The binder in this design covers a patch of an M23 family metallopeptidase from Paracoccus, made of several neighboring strands and the loops beside them. The patch offers an exposed strand edge, some hydrophobic side chains and a few positive charges.

Target sequence: MAANAGTAVNAAGGGTVAAITRDTSGVPIVVVRHEGDLMTVYTGLDGLNVAKGDQVSAGQSIGTAGSGGFVHFEVRRGFESVNPEGYLN

The starting design is a 71-residue minibinder: GIMRAKILIRGRVPMRLESEFDPDDEEDRENVMVAIITAADRLPGEPEIKFEIDEPDKEKMEEYLDRYRSR

Backbone model:
Amino acid sequence: MAANAGTAVNAAGGGTVAAITRDTSGVPIVVVRHEGDLMTVYTGLDGLNVAKGDQVSAGQSIGTAGSGGFVHFEVRRGFESVNPEGYLN
Amino acid sequence: GIMRAKILIRGRVPMRLESEFDPDDEEDRENVMVAIITAADRLPGEPEIKFEIDEPDKEKMEEYLDRYRSR
């Protein structure tokens, strides 16, 4: 997903911030766990508005897009990436 | 308890990640593994994932990784 730096990145649905990993530069990968063993994964963020354990609502800002100009979004059931079209909205 | 784990994803361009999670909590291990696998899947090939953490936690994480890759 292409985005200008600083653009808000919003949670695709309600859930709990389940994991945050960071590279050595501090760039995060955020996992939000939803009902039904479903997770959404967000990368390419510059800053975060949430911490592990926080509950989020659909559309709630989790952070801002980084200067890379691209935010990556995946939907996973367990460890398997799945088609996001069926789980968005 | 909660630990700070370091993960090395070895590909053409190495990627180093750091995360805090409870290795005794199965759900927490799964959540962190999802983040790691997502990062690795964006790299070409099947990059090697190394957990720079102490046993037995290293074995637990490697077991989850093996399950993903062995299909």

The binder's second strand pairs with the target around Ile20 and Arg22, its first helix lies across the target's strands, and both of its helices meet the target's Phe79. Every complex described here is a computed model, and every binding outcome is a prediction rather than a measurement. Each mutant is compared with the baseline, the best design up to that point.

## D41E

Q: The binder's Asp41 forms a salt bridge with the target's Arg76. Is predicted binding preserved, improved or reduced following D41E?

A: Preserved. Glutamate keeps the bridge but also approaches the target's negatively charged Glu74, with no apparent net benefit. The baseline stays as it is.

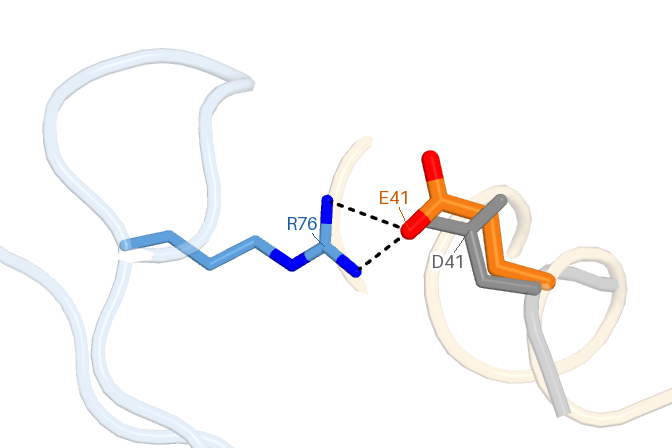
D41E beside the target's Arg76, with the old side chain gray, the new one orange and target residues blue. In every panel, a dashed line is a polar contact in that particular model; some don't hold up in repeat predictions, and the text doesn't count them.

## F21I with D41E

Q: The binder's Phe21, on the second strand, only grazes the target's Lys52, while Asp41 pairs with target Arg76. Up, down or flat: predicted binding after F21I and D41E together?

A: Up, and both substitutions enter the baseline. Ile21 also just brushes Lys52, Glu41 behaves as before, and the binder's Val34 loses touch with Arg76. Since D41E alone is neutral, the gain probably comes from F21I or the combination. The contacts don't explain it, though isoleucine generally suits strands.

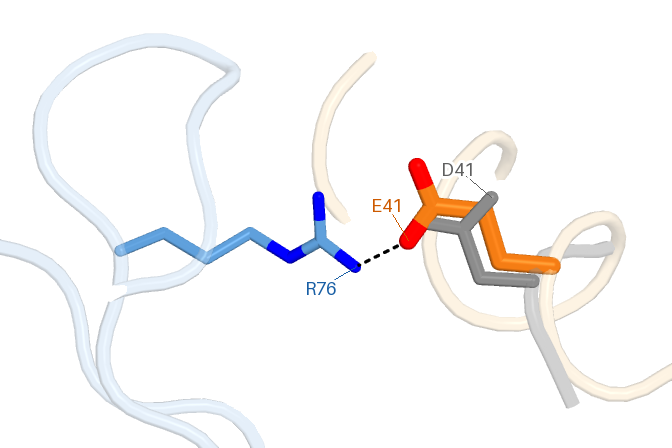
D41E in the double mutant, with the target's Arg76.

## Y68R

Q: The binder's Tyr68, on the second helix, rests against the target's Phe79. Is Y68R predicted to retain, exceed or fall short of baseline binding?

A: It falls short. Arginine hydrogen-bonds to the Phe79 backbone, but gives up the aromatic packing and brings a positive charge near the target's Arg76, probably a poor trade.

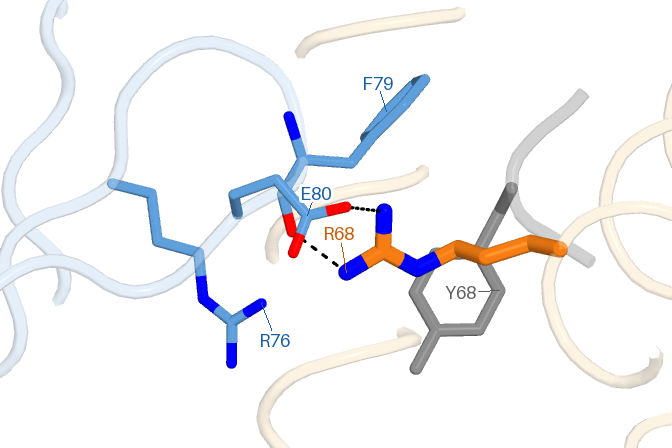
Y68R with the target's Arg76, Phe79 and Glu80.

## I21Y

Q: The binder's Ile21 makes only glancing contact with target Lys52. True or false: the I21Y mutant is predicted to bind less tightly than the baseline.

A: True. Tyrosine's contact is just as marginal, so the interface offers no explanation. Like the original phenylalanine, this ring may fit the binder's own fold less well.

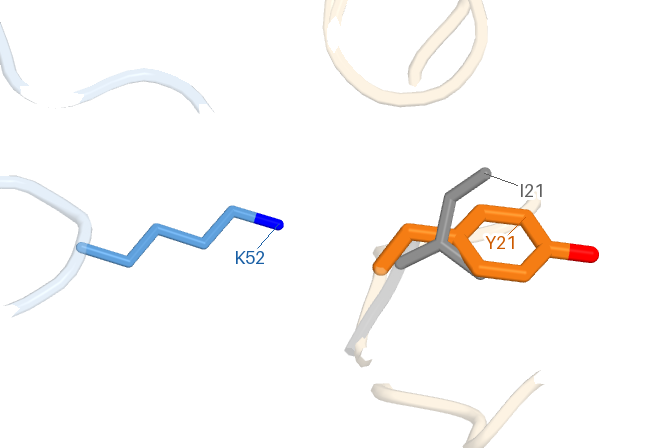
I21Y near the target's Lys52.

## D28E

Q: The binder's Asp28, on the first helix, forms a salt bridge with target Lys52. Does D28E preserve, improve or reduce predicted binding?

A: It reduces it, even though the bridge survives and the binder's Arg16 gains a backbone hydrogen bond with target Thr24. The contacts don't account for the drop; perhaps the longer side chain holds the bridge less comfortably.

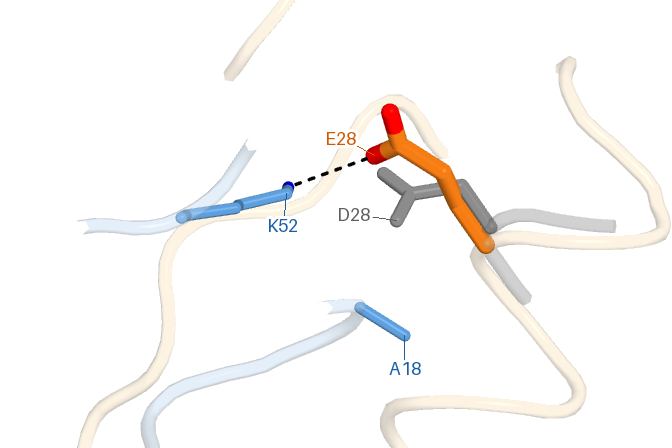
D28E with the target's Ala18 and Lys52.

## M3H

Q: The binder's Met3, on the first strand, has no lasting contact with the target. After M3H, is predicted binding up, down or flat?

A: Down. Histidine makes no lasting contact either, so any cause is presumably indirect, perhaps within the binder's fold.

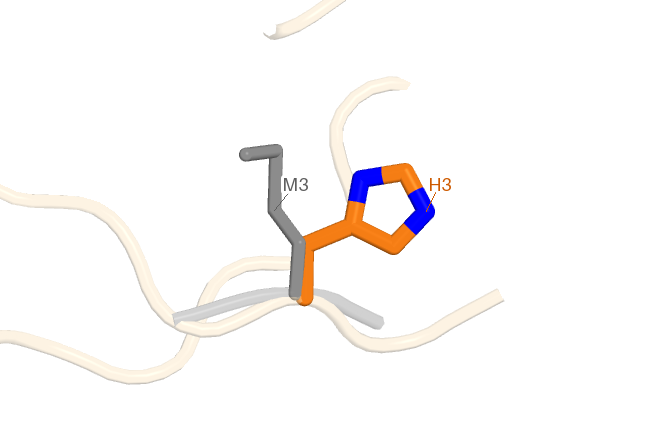
M3H, with no target residue close enough to draw.

## M33E

Q: The binder's Met33, on the first helix, leans on target Phe79. Does the modeled binding of M33E retain, exceed or fall short of the baseline level?

A: It falls short. Glutamate still reaches Phe79, but the binder's Tyr64 loses that ring and its Glu30 loses target Met39. A charge probably sits badly in this hydrophobic cluster.

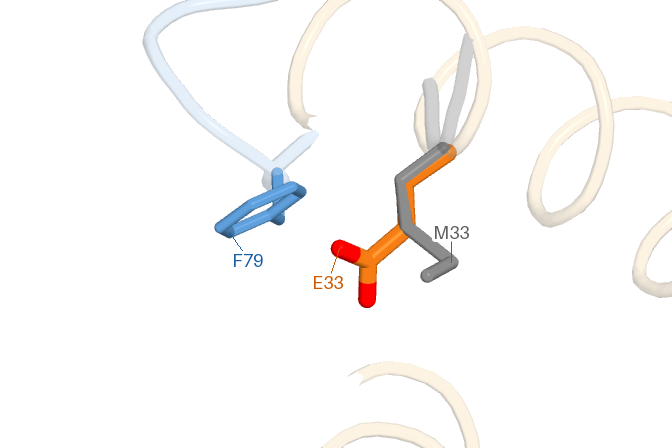
M33E against the target's Phe79.

## D28N

Q: Back at the binder's Asp28, the partner of target Lys52, true or false: D28N is expected to weaken binding.

A: True. Neutral asparagine loses the salt bridge and hardly reaches Lys52. Binder Arg16 gains a backbone bond to target Thr24, but binder Glu20 loses its bond to Lys52, and binder Ala35 parts from target Thr21. Taken with D28E, this suggests that both charge and length matter here.

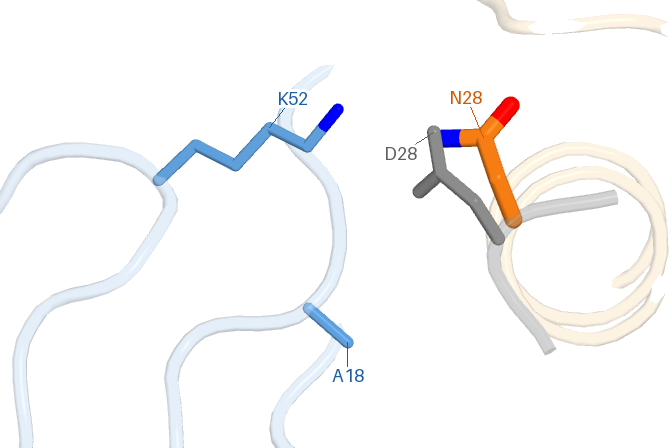
D28N with the target's Ala18 and Lys52.

## A35M

Q: The binder's Ala35, on the first helix, sits against target Thr21. Is predicted binding preserved, improved or reduced by A35M?

A: Greatly reduced. Methionine touches more of the target (Ala19, Ile20, Thr21, Ile29 and Val31), yet the binder's Arg42 loses its hydrogen bond to target His72. The extra bulk likely stops the helix from seating properly.

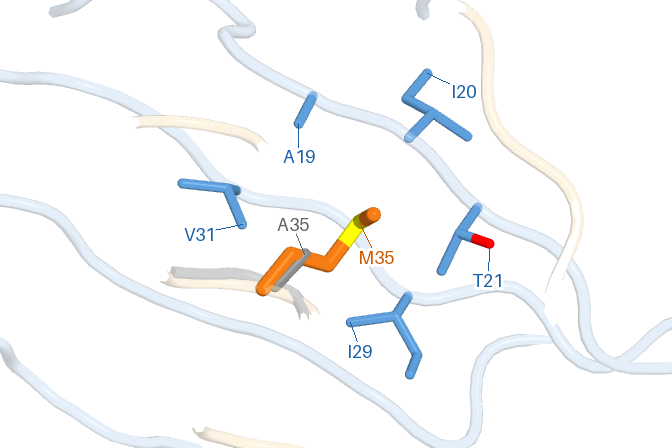
A35M among the target's Ala19, Ile20, Thr21, Ile29 and Val31.

## I21E

Q: The binder's Ile21 skims target Lys52. Up, down or flat: computed binding after I21E?

A: Down. Glutamate forms no salt bridge with the lysine. Binder Arg16 gains the backbone bond to target Thr24, while binder Glu30 loses target Arg33 and Met39. Again, isoleucine may simply support the binder's strand better.

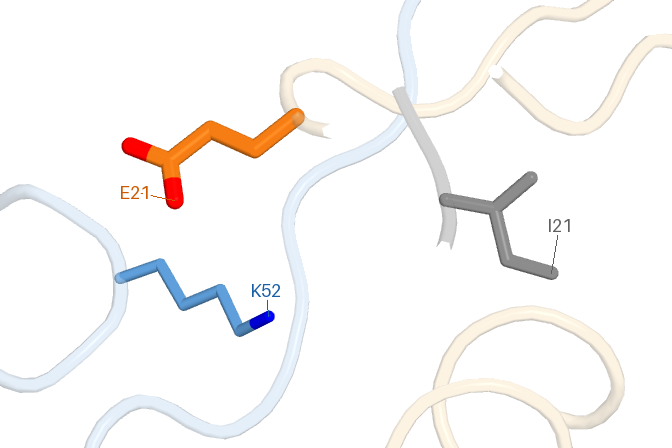
I21E near the target's Lys52, with the old binder laid onto the new pose.

## E18G

Q: The binder's Glu18, on the second strand, hydrogen-bonds to target Arg22, backbone to backbone. Is E18G predicted to retain, exceed or fall short of baseline binding?

A: It falls far short, and the model cannot place the binder with confidence. Glycine has the backbone atoms for that bond, but its flexibility probably undermines the strand that presents them.

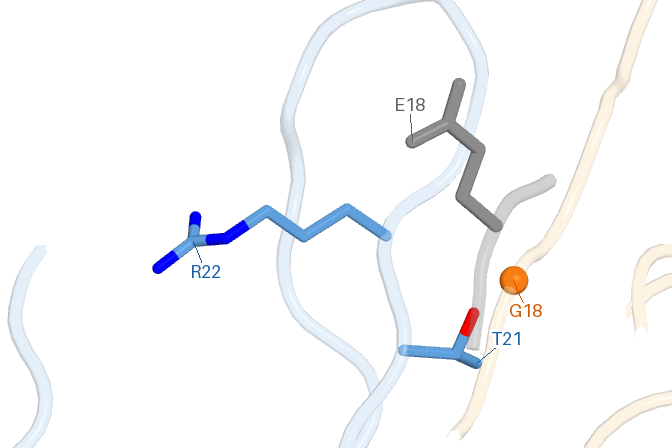
E18G with the target's Thr21 and Arg22.

## E27L

Q: The binder's Glu27, on the first helix, lies along target Arg33 and forms a salt bridge with it. True or false: E27L lowers predicted binding.

A: False; it is roughly equal, and the baseline stands. Leucine keeps the packing without the charge, suggesting that this bridge is dispensable.

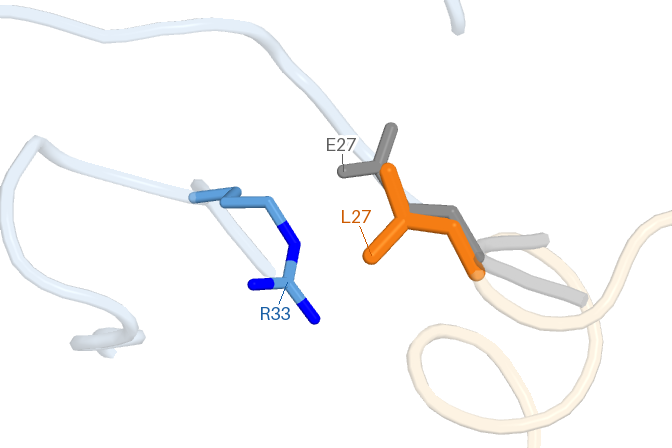
E27L beside the target's Arg33.

## M33R

Q: The binder's Met33 contacts target Phe79. Is modeled binding preserved, improved or reduced following M33R?

A: Sharply reduced. Arginine still meets the ring, but the binder's Arg42 loses both its packing and its hydrogen bond with target His72. With either charge faring poorly, position 33 appears to need a nonpolar side chain.

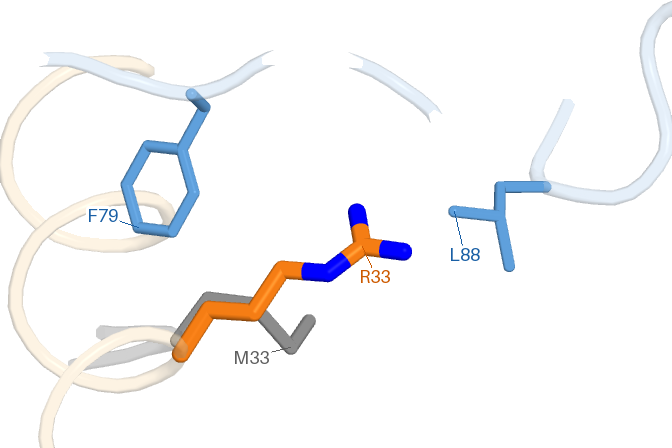
M33R with the target's Phe79 and Leu88.

## E27V

Q: The binder's Glu27 has both packing and charge contacts with target Arg33. Does E27V send predicted binding up, down or leave it flat?

A: Flat, so glutamate stays. Valine, like leucine, touches Arg33 without a salt bridge, and that seems to be enough.

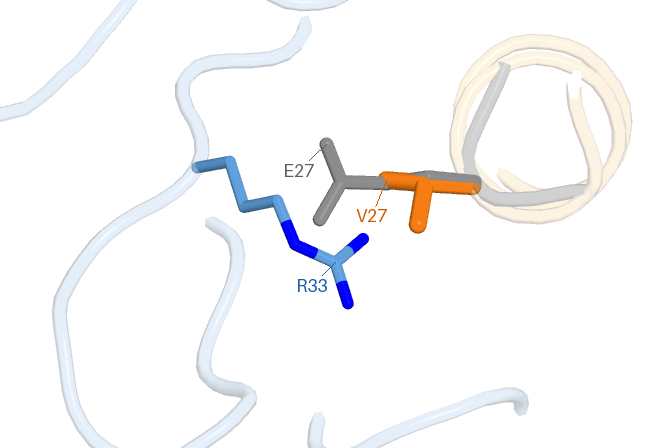
E27V beside the target's Arg33.

## Y64L

Q: The binder's Tyr64, on the second helix, presses against target Phe79. Is Y64L expected to retain, exceed or fall short of baseline binding?

A: It exceeds it and becomes the baseline. Leucine keeps the Phe79 contact, and binder Ile37 now reaches target Arg76. This outweighs, apparently, binder Glu30 losing target Met39 and binder Arg71 nearing the like-charged Arg76. A smaller side chain may let the helices settle around Phe79.

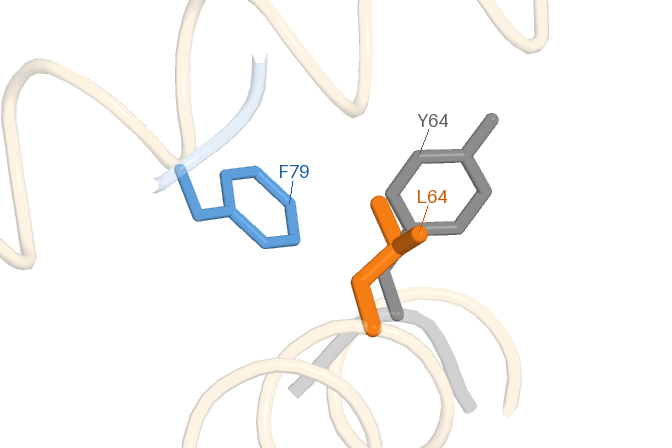
Y64L against the target's Phe79.

## L64V

Q: The binder's Leu64 now touches target Phe79. True or false: the L64V mutant is predicted to bind less tightly than the baseline.

A: False; it is predicted to bind more tightly, and valine is carried forward. The Phe79 contact remains, so the contacts alone don't explain the gain, but it fits a preference for less bulk here.

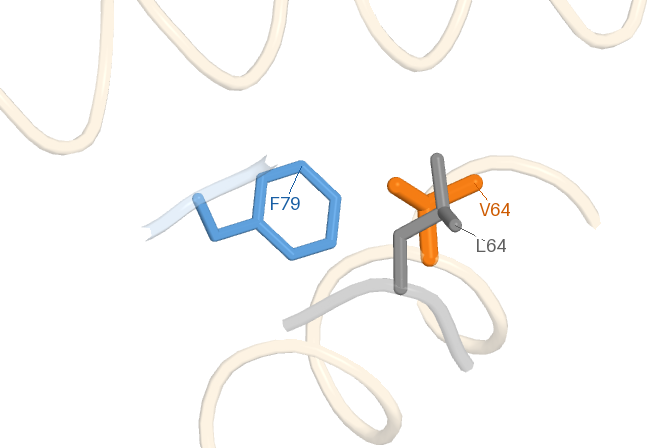
L64V against the target's Phe79.

## What this target wants

The best design carries F21I, D41E and Y64V. It has a confidently modeled interface and is predicted to bind far better than the starting design.

Final sequence: GIMRAKILIRGRVPMRLESEIDPDDEEDRENVMVAIITAAERLPGEPEIKFEIDEPDKEKMEEVLDRYRSR

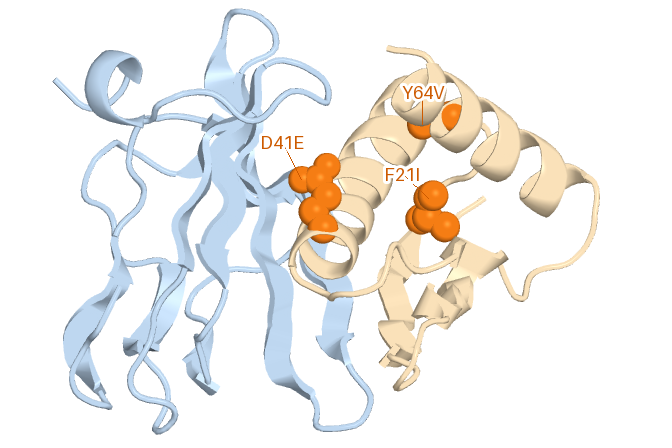
The final complex, with the target pale blue, the binder pale orange and side chains that differ from the start as orange spheres.

The predictions favor a firm binder strand, with positions 18 to 20 hydrogen-bonding to the target's Arg22, Ile20 and Lys52. They disfavor glycine at 18, and prefer isoleucine at 21 to an aromatic ring or glutamate.

Around the target's Phe79, they favor a hydrophobic cradle of binder Met33, Val34, Ile37, Val64 and Tyr68. Position 64 does best with a compact side chain, and charges at 33 or 68 are best avoided. Binder position 35, facing target Thr21, does much better as a small alanine than as methionine.

Among the polar contacts, the models favor aspartate at binder position 28 for target Lys52, accept either acid at 41 for target Arg76, and tolerate nonpolar residues at 27. The binder's Arg42 bond to target His72 looks worth protecting, since it disappears in two of the mutants with the largest predicted losses.